# A Worked Example: Designing a Helical Minibinder Against a Thioredoxin Family Protein

The target was a thioredoxin family protein from *Corynebacterium*; the sequence used may be one domain of it. The binder was an 80-residue helical minibinder. Structures and outcomes alike were computed, not measured, so experiments could give different answers about binding.

Target sequence: MKQVELMVRATCGSCERVAAQIAPVVEQCGAQLTLVDVDASPSLNAEFGDRVPVVVIDGEEFACWEVDNADLAEALSE

Starting design: NILVRLAEREDLAALLREAKALSEEAARNPSVPGKTKRSLYEIQARILRIMRSLGLLEGPYVEINREIMRVLNRATRAVR

In the starting model, helices 3 and 4 of the binder and the loop between them covered one face of the target. At the middle of that face lay the target's Trp65, touched by the binder's Leu48, Leu57, Val62, Asn65, Arg66 and Met69. Charge shaped the surroundings. The binder's Arg49 paired with the target's Asp50, its Arg66 and Arg70 with Glu66, its Arg74 with Asp68 and Asp71, and its Arg77 with Asp71. On helix 3, the binder's Tyr41 lay against the target's Glu61, while Gln44 hydrogen-bonded to Arg51. On helix 4, Asn73 hydrogen-bonded to the target's backbone at Cys64 and Glu66.

Each trial below made one substitution in the current lead, which at first was the starting design.

## Trial 1: Leu48Met

The first substitution was Leu48Met, on helix 3. In silico, the Leu48Met variant's affinity declined relative to the current lead, and Leu48 was kept. Leu48 had rested against the target's Arg51 and Trp65, a nonpolar side chain beside a large aromatic one. Methionine is also nonpolar, but more flexible, which may have cost some of that fit. The model could not place the variant reliably, so its contacts neither support nor refute this.

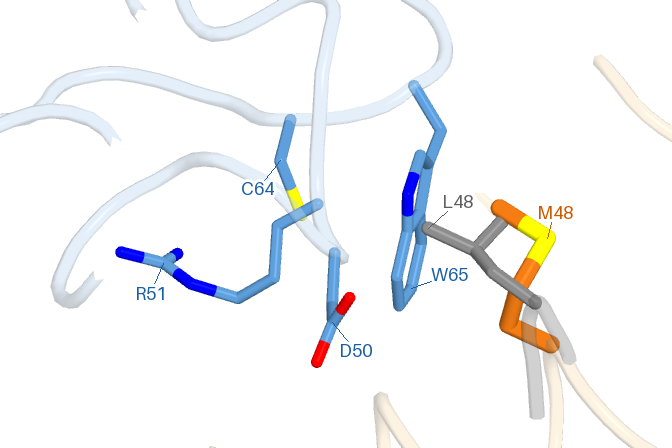
Leu48Met on the binder, with the old side chain in gray, the new one in orange, and the target's Asp50, Arg51, Cys64 and Trp65 in blue. Here and below, any dashes link polar atoms that lie close in one sampled model; some don't hold up in repeat predictions, and the text doesn't count them.

## Trial 2: Met69Phe

The next substitution, Met69Phe, was on helix 4. Its predicted outcome for engagement of the target was an improvement, and Phe69 was carried forward into the current lead. Met69 had touched only the target's Trp65; Phe69 reached Cys64, Trp65 and Glu66. A likely reason is that the flat aromatic ring suited the nonpolar surface around Trp65. Other contacts shifted too: the binder's Arg70 gained a salt bridge with the target's Asp68, while Arg49 lost its own with Asp50.

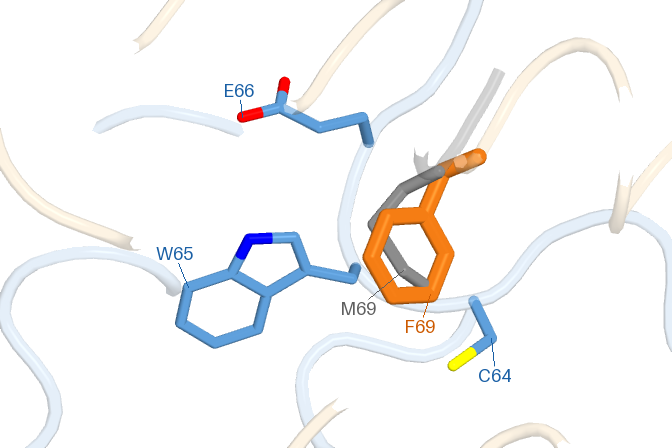
Met69Phe on the binder, beside the target's Cys64, Trp65 and Glu66.

## Trial 3: Gln44Gly

Here Gln44, on helix 3, was replaced by glycine. Once Gln44Gly was made, the modelled interaction with the target was undermined, so Gln44 stayed. Gln44 had hydrogen-bonded to the target's Arg51 and rested on Arg51 and Cys64. Glycine has no side chain with which to do either, and the loss of those contacts probably explains the decline. No dependable pose was obtained for the variant itself.

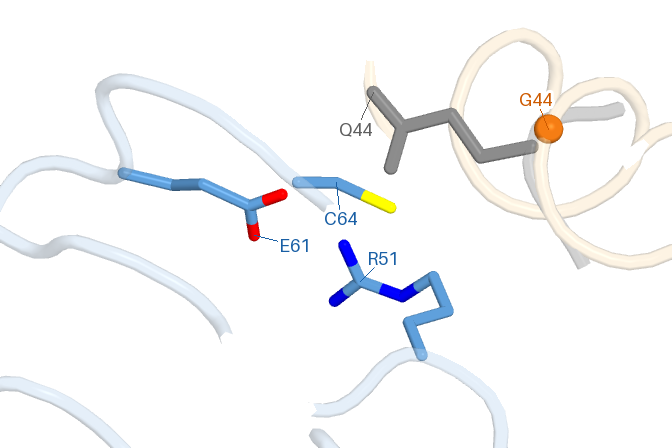
Gln44Gly on the binder, laid onto the earlier design's pose, near the target's Arg51, Glu61 and Cys64.

## Trial 4: Ala45Ile

Ala45Ile changed the neighboring residue on helix 3. Against the current lead, it was predicted to leave a much poorer binder, and Ala45 was retained. The alanine had made only slight contact with the target's Asp50 and Arg51. Isoleucine is considerably bulkier, and there may have been too little room for it. That remains a guess, because the variant's position could not be modelled with confidence.

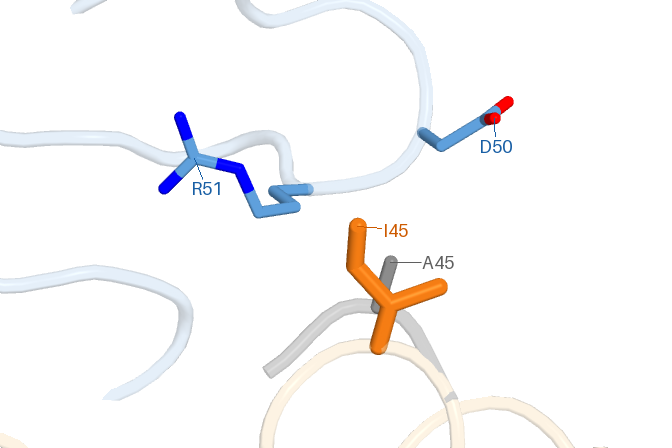
Ala45Ile on the binder, near the target's Asp50 and Arg51.

## Trial 5: Asn65Thr

Asn65Thr was made on helix 4. In silico, the Asn65Thr variant's affinity improved greatly over the current lead, and Thr65 joined Phe69 in the design carried forward. Asn65 had lain against the target's Glu66, whereas Thr65 lay against Trp65. The binder's Arg66 also settled on Trp65 and gained a hydrogen bond to the target's Gln21, although Arg70 gave up its salt bridge with Asp68. Threonine's methyl group may suit an aromatic neighbor better than asparagine's wholly polar end.

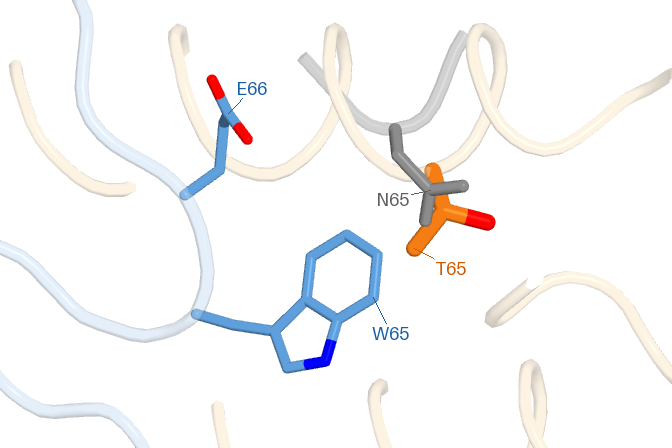
Asn65Thr on the binder, beside the target's Trp65 and Glu66.

## Trial 6: Glu63Asp

Glu63Asp shortened an acidic side chain on helix 4. The predicted outcome for engagement of the target was essentially no change, and Glu63 was kept. Neither residue held a lasting contact with the target, and both carry a negative charge, so there was little reason for the interface to respond.

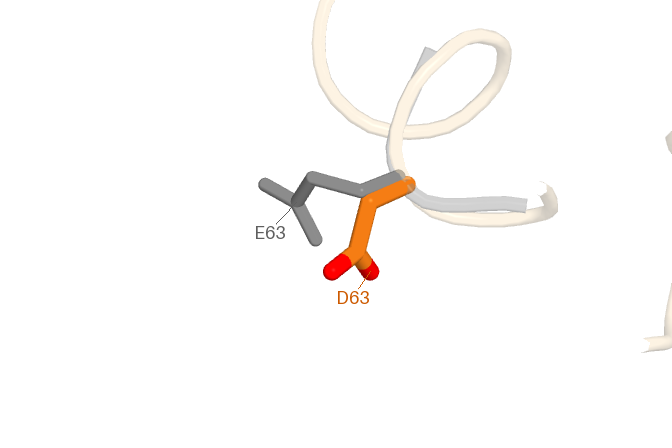
Glu63Asp on the binder, with no target residue close enough to be drawn.

## Trial 7: Tyr41Arg

On helix 3, Tyr41 was replaced by arginine. Once Tyr41Arg was made, the modelled interaction with the target was preserved much as in the current lead, which kept its tyrosine. Tyr41 had lain against the target's Arg51 and Glu61. Arg41 touched both as well, and added a salt bridge with Glu61 while bringing its positive charge close to that of Arg51. The attraction and the repulsion may roughly have cancelled.

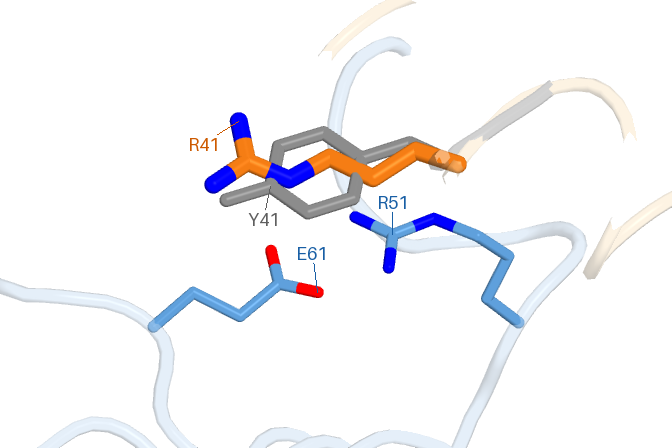
Tyr41Arg on the binder, beside the target's Arg51 and Glu61.

## Trial 8: Gln44Ile

Gln44Ile returned to a helix 3 position already tested with glycine. Against the current lead, it was predicted to leave a far poorer binder, and Gln44 remained. The glutamine's hydrogen bond to the target's Arg51 disappeared, and isoleucine kept only faint contact with Arg51 and Cys64. The binder's Phe69 also lost its contact with Cys64. Isoleucine cannot hydrogen-bond through its side chain, so it probably could not make up for the polar contact it replaced.

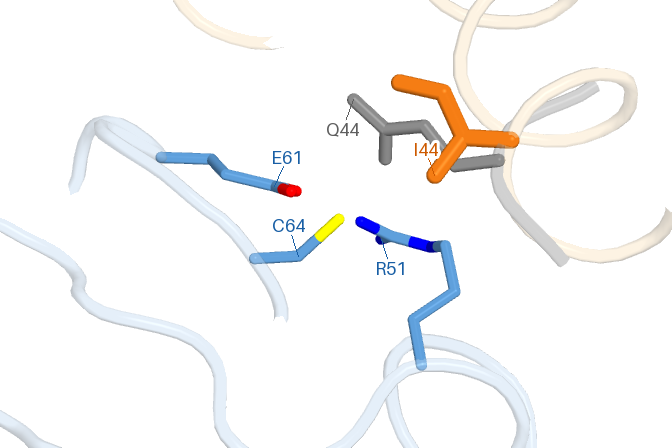
Gln44Ile on the binder, near the target's Arg51, Glu61 and Cys64.

## Trial 9: Glu25Arg

Glu25Arg reversed a charge on helix 2. In silico, the Glu25Arg variant's affinity was about on par with that of the current lead, which was left as it was. Neither side chain had a stable contact with the target. Position 25 appears to lie too far from the interface for even a change of charge to matter much.

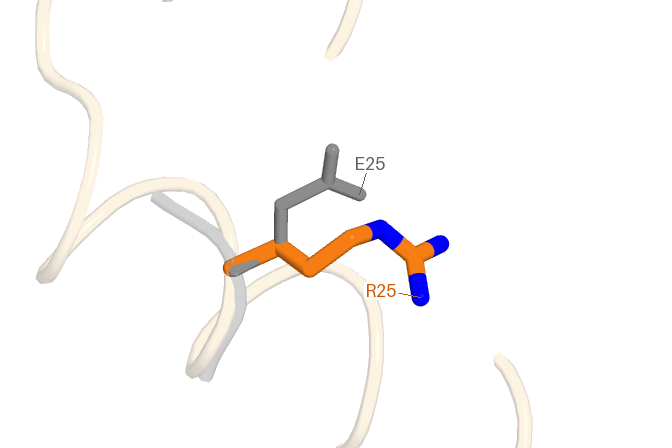
Glu25Arg on the binder, with no target residue close enough to be drawn.

## Trial 10: Arg77Met

Arg77Met removed a positive charge from helix 4. The predicted outcome for engagement of the target was a loss, and Arg77 was kept. The arginine had hydrogen-bonded to the target's backbone at Phe62, lain against that residue and formed a salt bridge with Asp71. Methionine retained only marginal contact with Phe62 and Asp71. Being uncharged, it could not replace the salt bridge, which probably accounts for at least part of the decline.

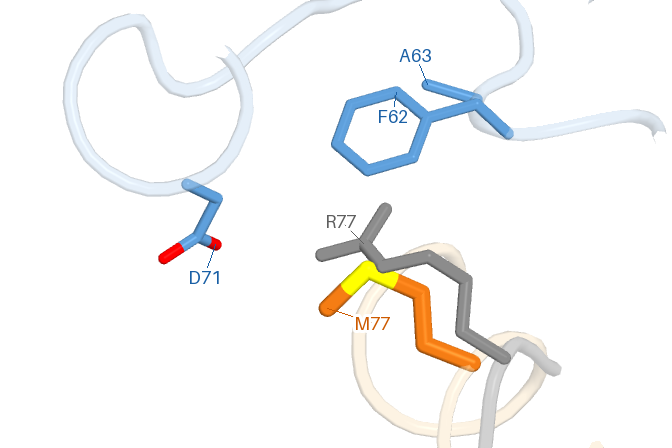
Arg77Met on the binder, near the target's Phe62, Ala63 and Asp71.

## Trial 11: Glu58Ser

Glu58Ser was made in the loop between helices 3 and 4. Once it was made, the modelled interaction with the target was preserved at about the level of the current lead, and Glu58 stayed. Neither the glutamate nor the smaller, uncharged serine kept a lasting contact with the target, which fits the lack of response.

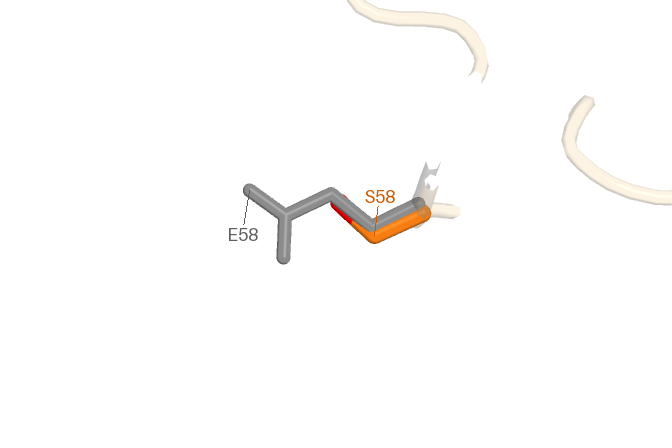
Glu58Ser on the binder, with no target residue close enough to be drawn.

## Trial 12: Arg70Tyr

Arg70Tyr exchanged a charged side chain on helix 4 for an aromatic one. Against the current lead, it was predicted to leave a poorer binder, so Arg70 was retained. Tyr70 touched more of the target, lying against Glu66, Val67 and Asp68, but the salt bridge between Arg70 and Glu66 was gone. The binder's Arg66 also lost its hydrogen bond to the target's Gln21. Beside two acidic residues, the positive charge was probably worth more than the added contact.

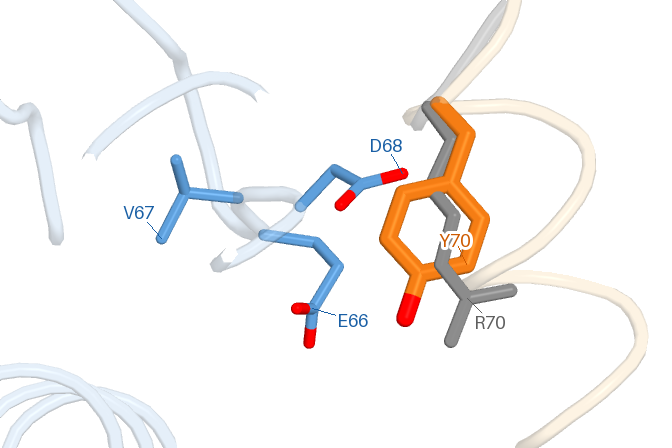
Arg70Tyr on the binder, beside the target's Glu66, Val67 and Asp68.

## Trial 13: Tyr41Ala

Tyr41Ala trimmed the helix 3 tyrosine to a methyl group. In silico, the Tyr41Ala variant's affinity was roughly on par with that of the current lead, where Tyr41 remained. Ala41 still met the target's Arg51 but no longer reached Glu61. Elsewhere, the binder's Gln44 gained contact with Arg51 and its Arg74 with Asp68, while Ala45 lost its contact with Arg51. These small shifts may have offset the missing ring.

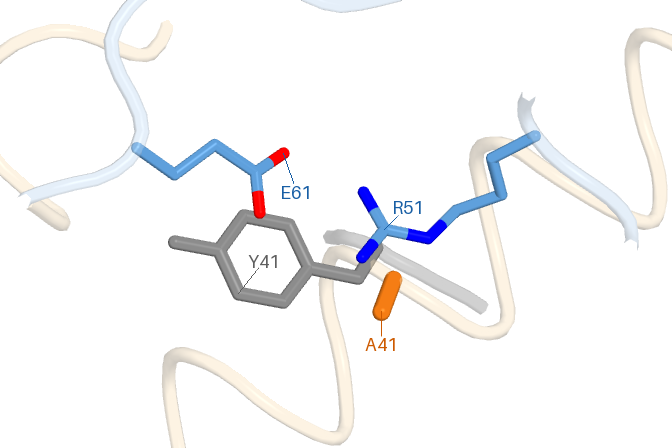
Tyr41Ala on the binder, near the target's Arg51 and Glu61.

## Trial 14: Ala45Tyr

Ala45Tyr placed a large aromatic residue on helix 3. The predicted outcome for engagement of the target was a loss, and Ala45 was kept. Tyrosine touched both Asp50 and Arg51 of the target, where alanine had touched Arg51 alone. The wider contact brought no predicted benefit, perhaps because so large a side chain was hard to accommodate there.

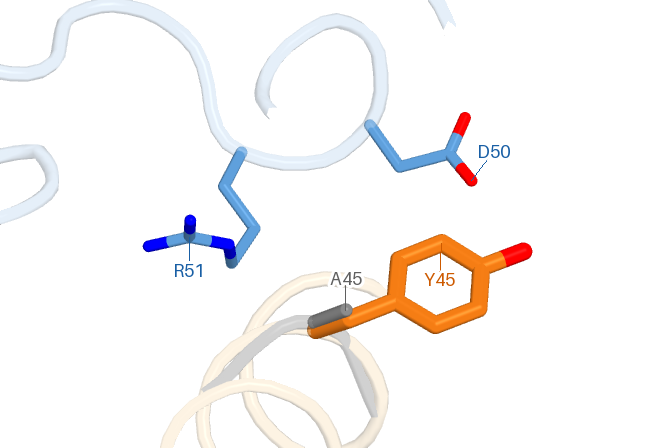
Ala45Tyr on the binder, beside the target's Asp50 and Arg51.

## Trial 15: Arg74Tyr

On helix 4, Arg74 was replaced by tyrosine. Once Arg74Tyr was made, the modelled interaction with the target was undermined, and the arginine stayed. Arg74 had formed salt bridges with both Asp68 and Asp71 of the target. Tyr74 carried no positive charge to offer them and held no stable contact at all. The loss of those two charge pairs is the likeliest reason for the decline.

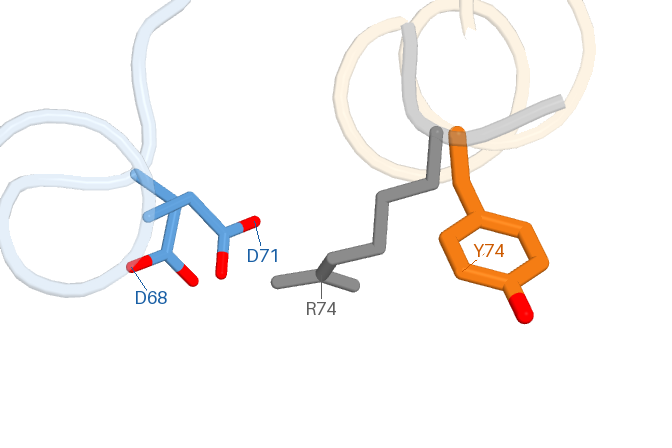
Arg74Tyr on the binder, near the target's Asp68 and Asp71.

## Trial 16: Ala45Leu

Ala45Leu tested another nonpolar side chain at this helix 3 position. Against the current lead, it was predicted to leave a poorer binder, and Ala45 was again retained. Leu45, like Tyr45 before it, touched the target's Asp50 as well as Arg51. Greater bulk again came with a poorer prediction, which suggests that space is limited here.

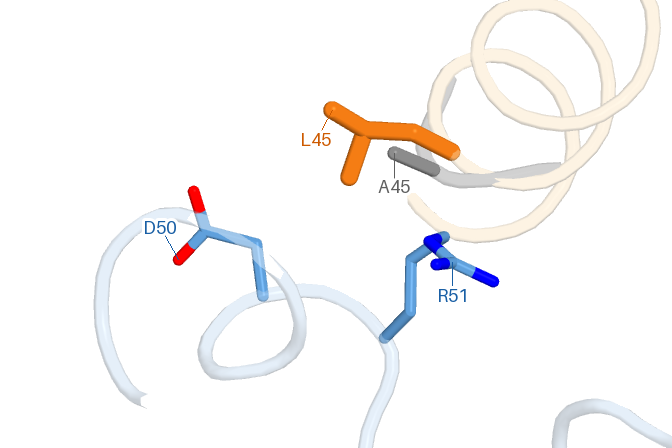
Ala45Leu on the binder, beside the target's Asp50 and Arg51.

## Trial 17: Leu57Asp

Leu57Asp put a negative charge in the loop before helix 4. In silico, the Leu57Asp variant's affinity declined sharply relative to the current lead, and Leu57 was kept. Asp57 still touched the target's Trp65, but the binder's Thr65 and Arg66 both lost their contact with that residue. New hydrogen bonds, from the binder's Arg52 to the target's backbone at Val52 and from Thr65 to Glu66, did not compensate. A charged side chain is probably a poor partner for the nonpolar face of tryptophan.

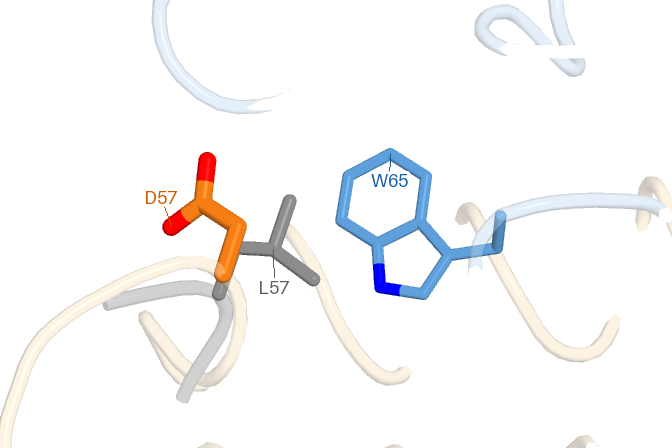
Leu57Asp on the binder, beside the target's Trp65.

## Trial 18: Arg70Met

Arg70Met revisited helix 4 with a flexible, uncharged side chain. The predicted outcome for engagement of the target was a loss, and Arg70 stayed. Met70 lay against the target's Glu66 and Asp68 but could not form the salt bridge with Glu66. As with Tyr70, the binder's Arg66 lost its hydrogen bond to Gln21. The missing positive charge is a reason that fits both variants.

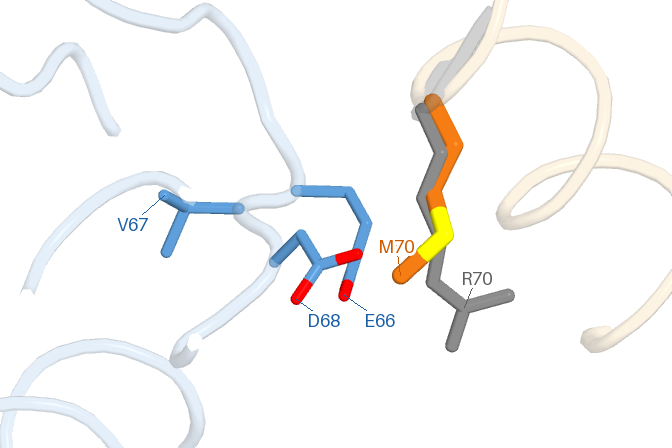
Arg70Met on the binder, near the target's Glu66, Val67 and Asp68.

## The Final Design

The best design overall was the starting sequence with two substitutions, Met69Phe and Asn65Thr. It was predicted to bind far better than the starting design, and its interface was modelled with confidence.

Final design: NILVRLAEREDLAALLREAKALSEEAARNPSVPGKTKRSLYEIQARILRIMRSLGLLEGPYVEITREIFRVLNRATRAVR

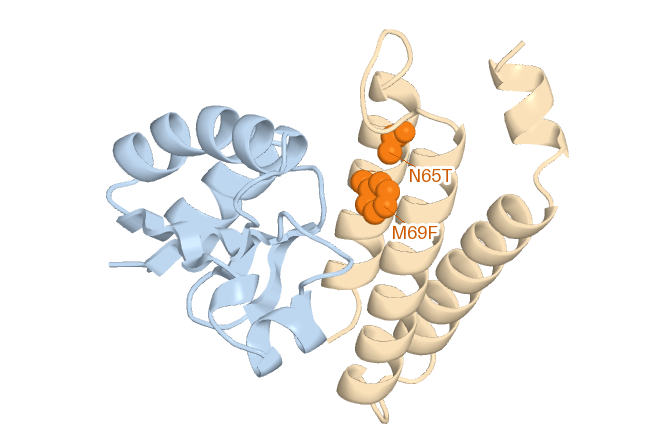
The whole final complex, with the target in pale blue, the binder in pale orange, and the side chains at positions 65 and 69 as orange spheres.

## What This Target Wants From a Binder

The predictions favor a binder that covers the target's Trp65 with nonpolar and aromatic side chains and surrounds it with positive charge. Leucine was preferred at position 57, where aspartate was strongly disfavored, and at position 48, where even methionine was predicted to be worse. Phenylalanine at 69 and threonine at 65 were each favored when introduced alone into the current lead, though nothing else was tried in their place afterward.

Around that center, the target presents Glu66, Asp68 and Asp71, and the predictions favor arginine at positions 70, 74 and 77 to meet them. Every uncharged replacement tried there was predicted to be worse, even when it touched more of the target. Position 44 favored glutamine, which can hydrogen-bond to the target's Arg51; neither glycine nor isoleucine served in its place. Position 45 favored alanine, since isoleucine, leucine and tyrosine all fared worse. Bulk is the simplest explanation, though not a proven one.

Position 41 was tolerant, with tyrosine, arginine and alanine predicted to perform about equally. Single changes at 25, 58 and 63, away from the target, also made little difference. The binder's Arg66 and Asn73 made several contacts in the final model but were never varied, so their importance remains untested. The predictions advise against placing a negative charge beside Trp65, giving up arginines that face the acidic residues, or adding bulk at position 45 simply to gain contact.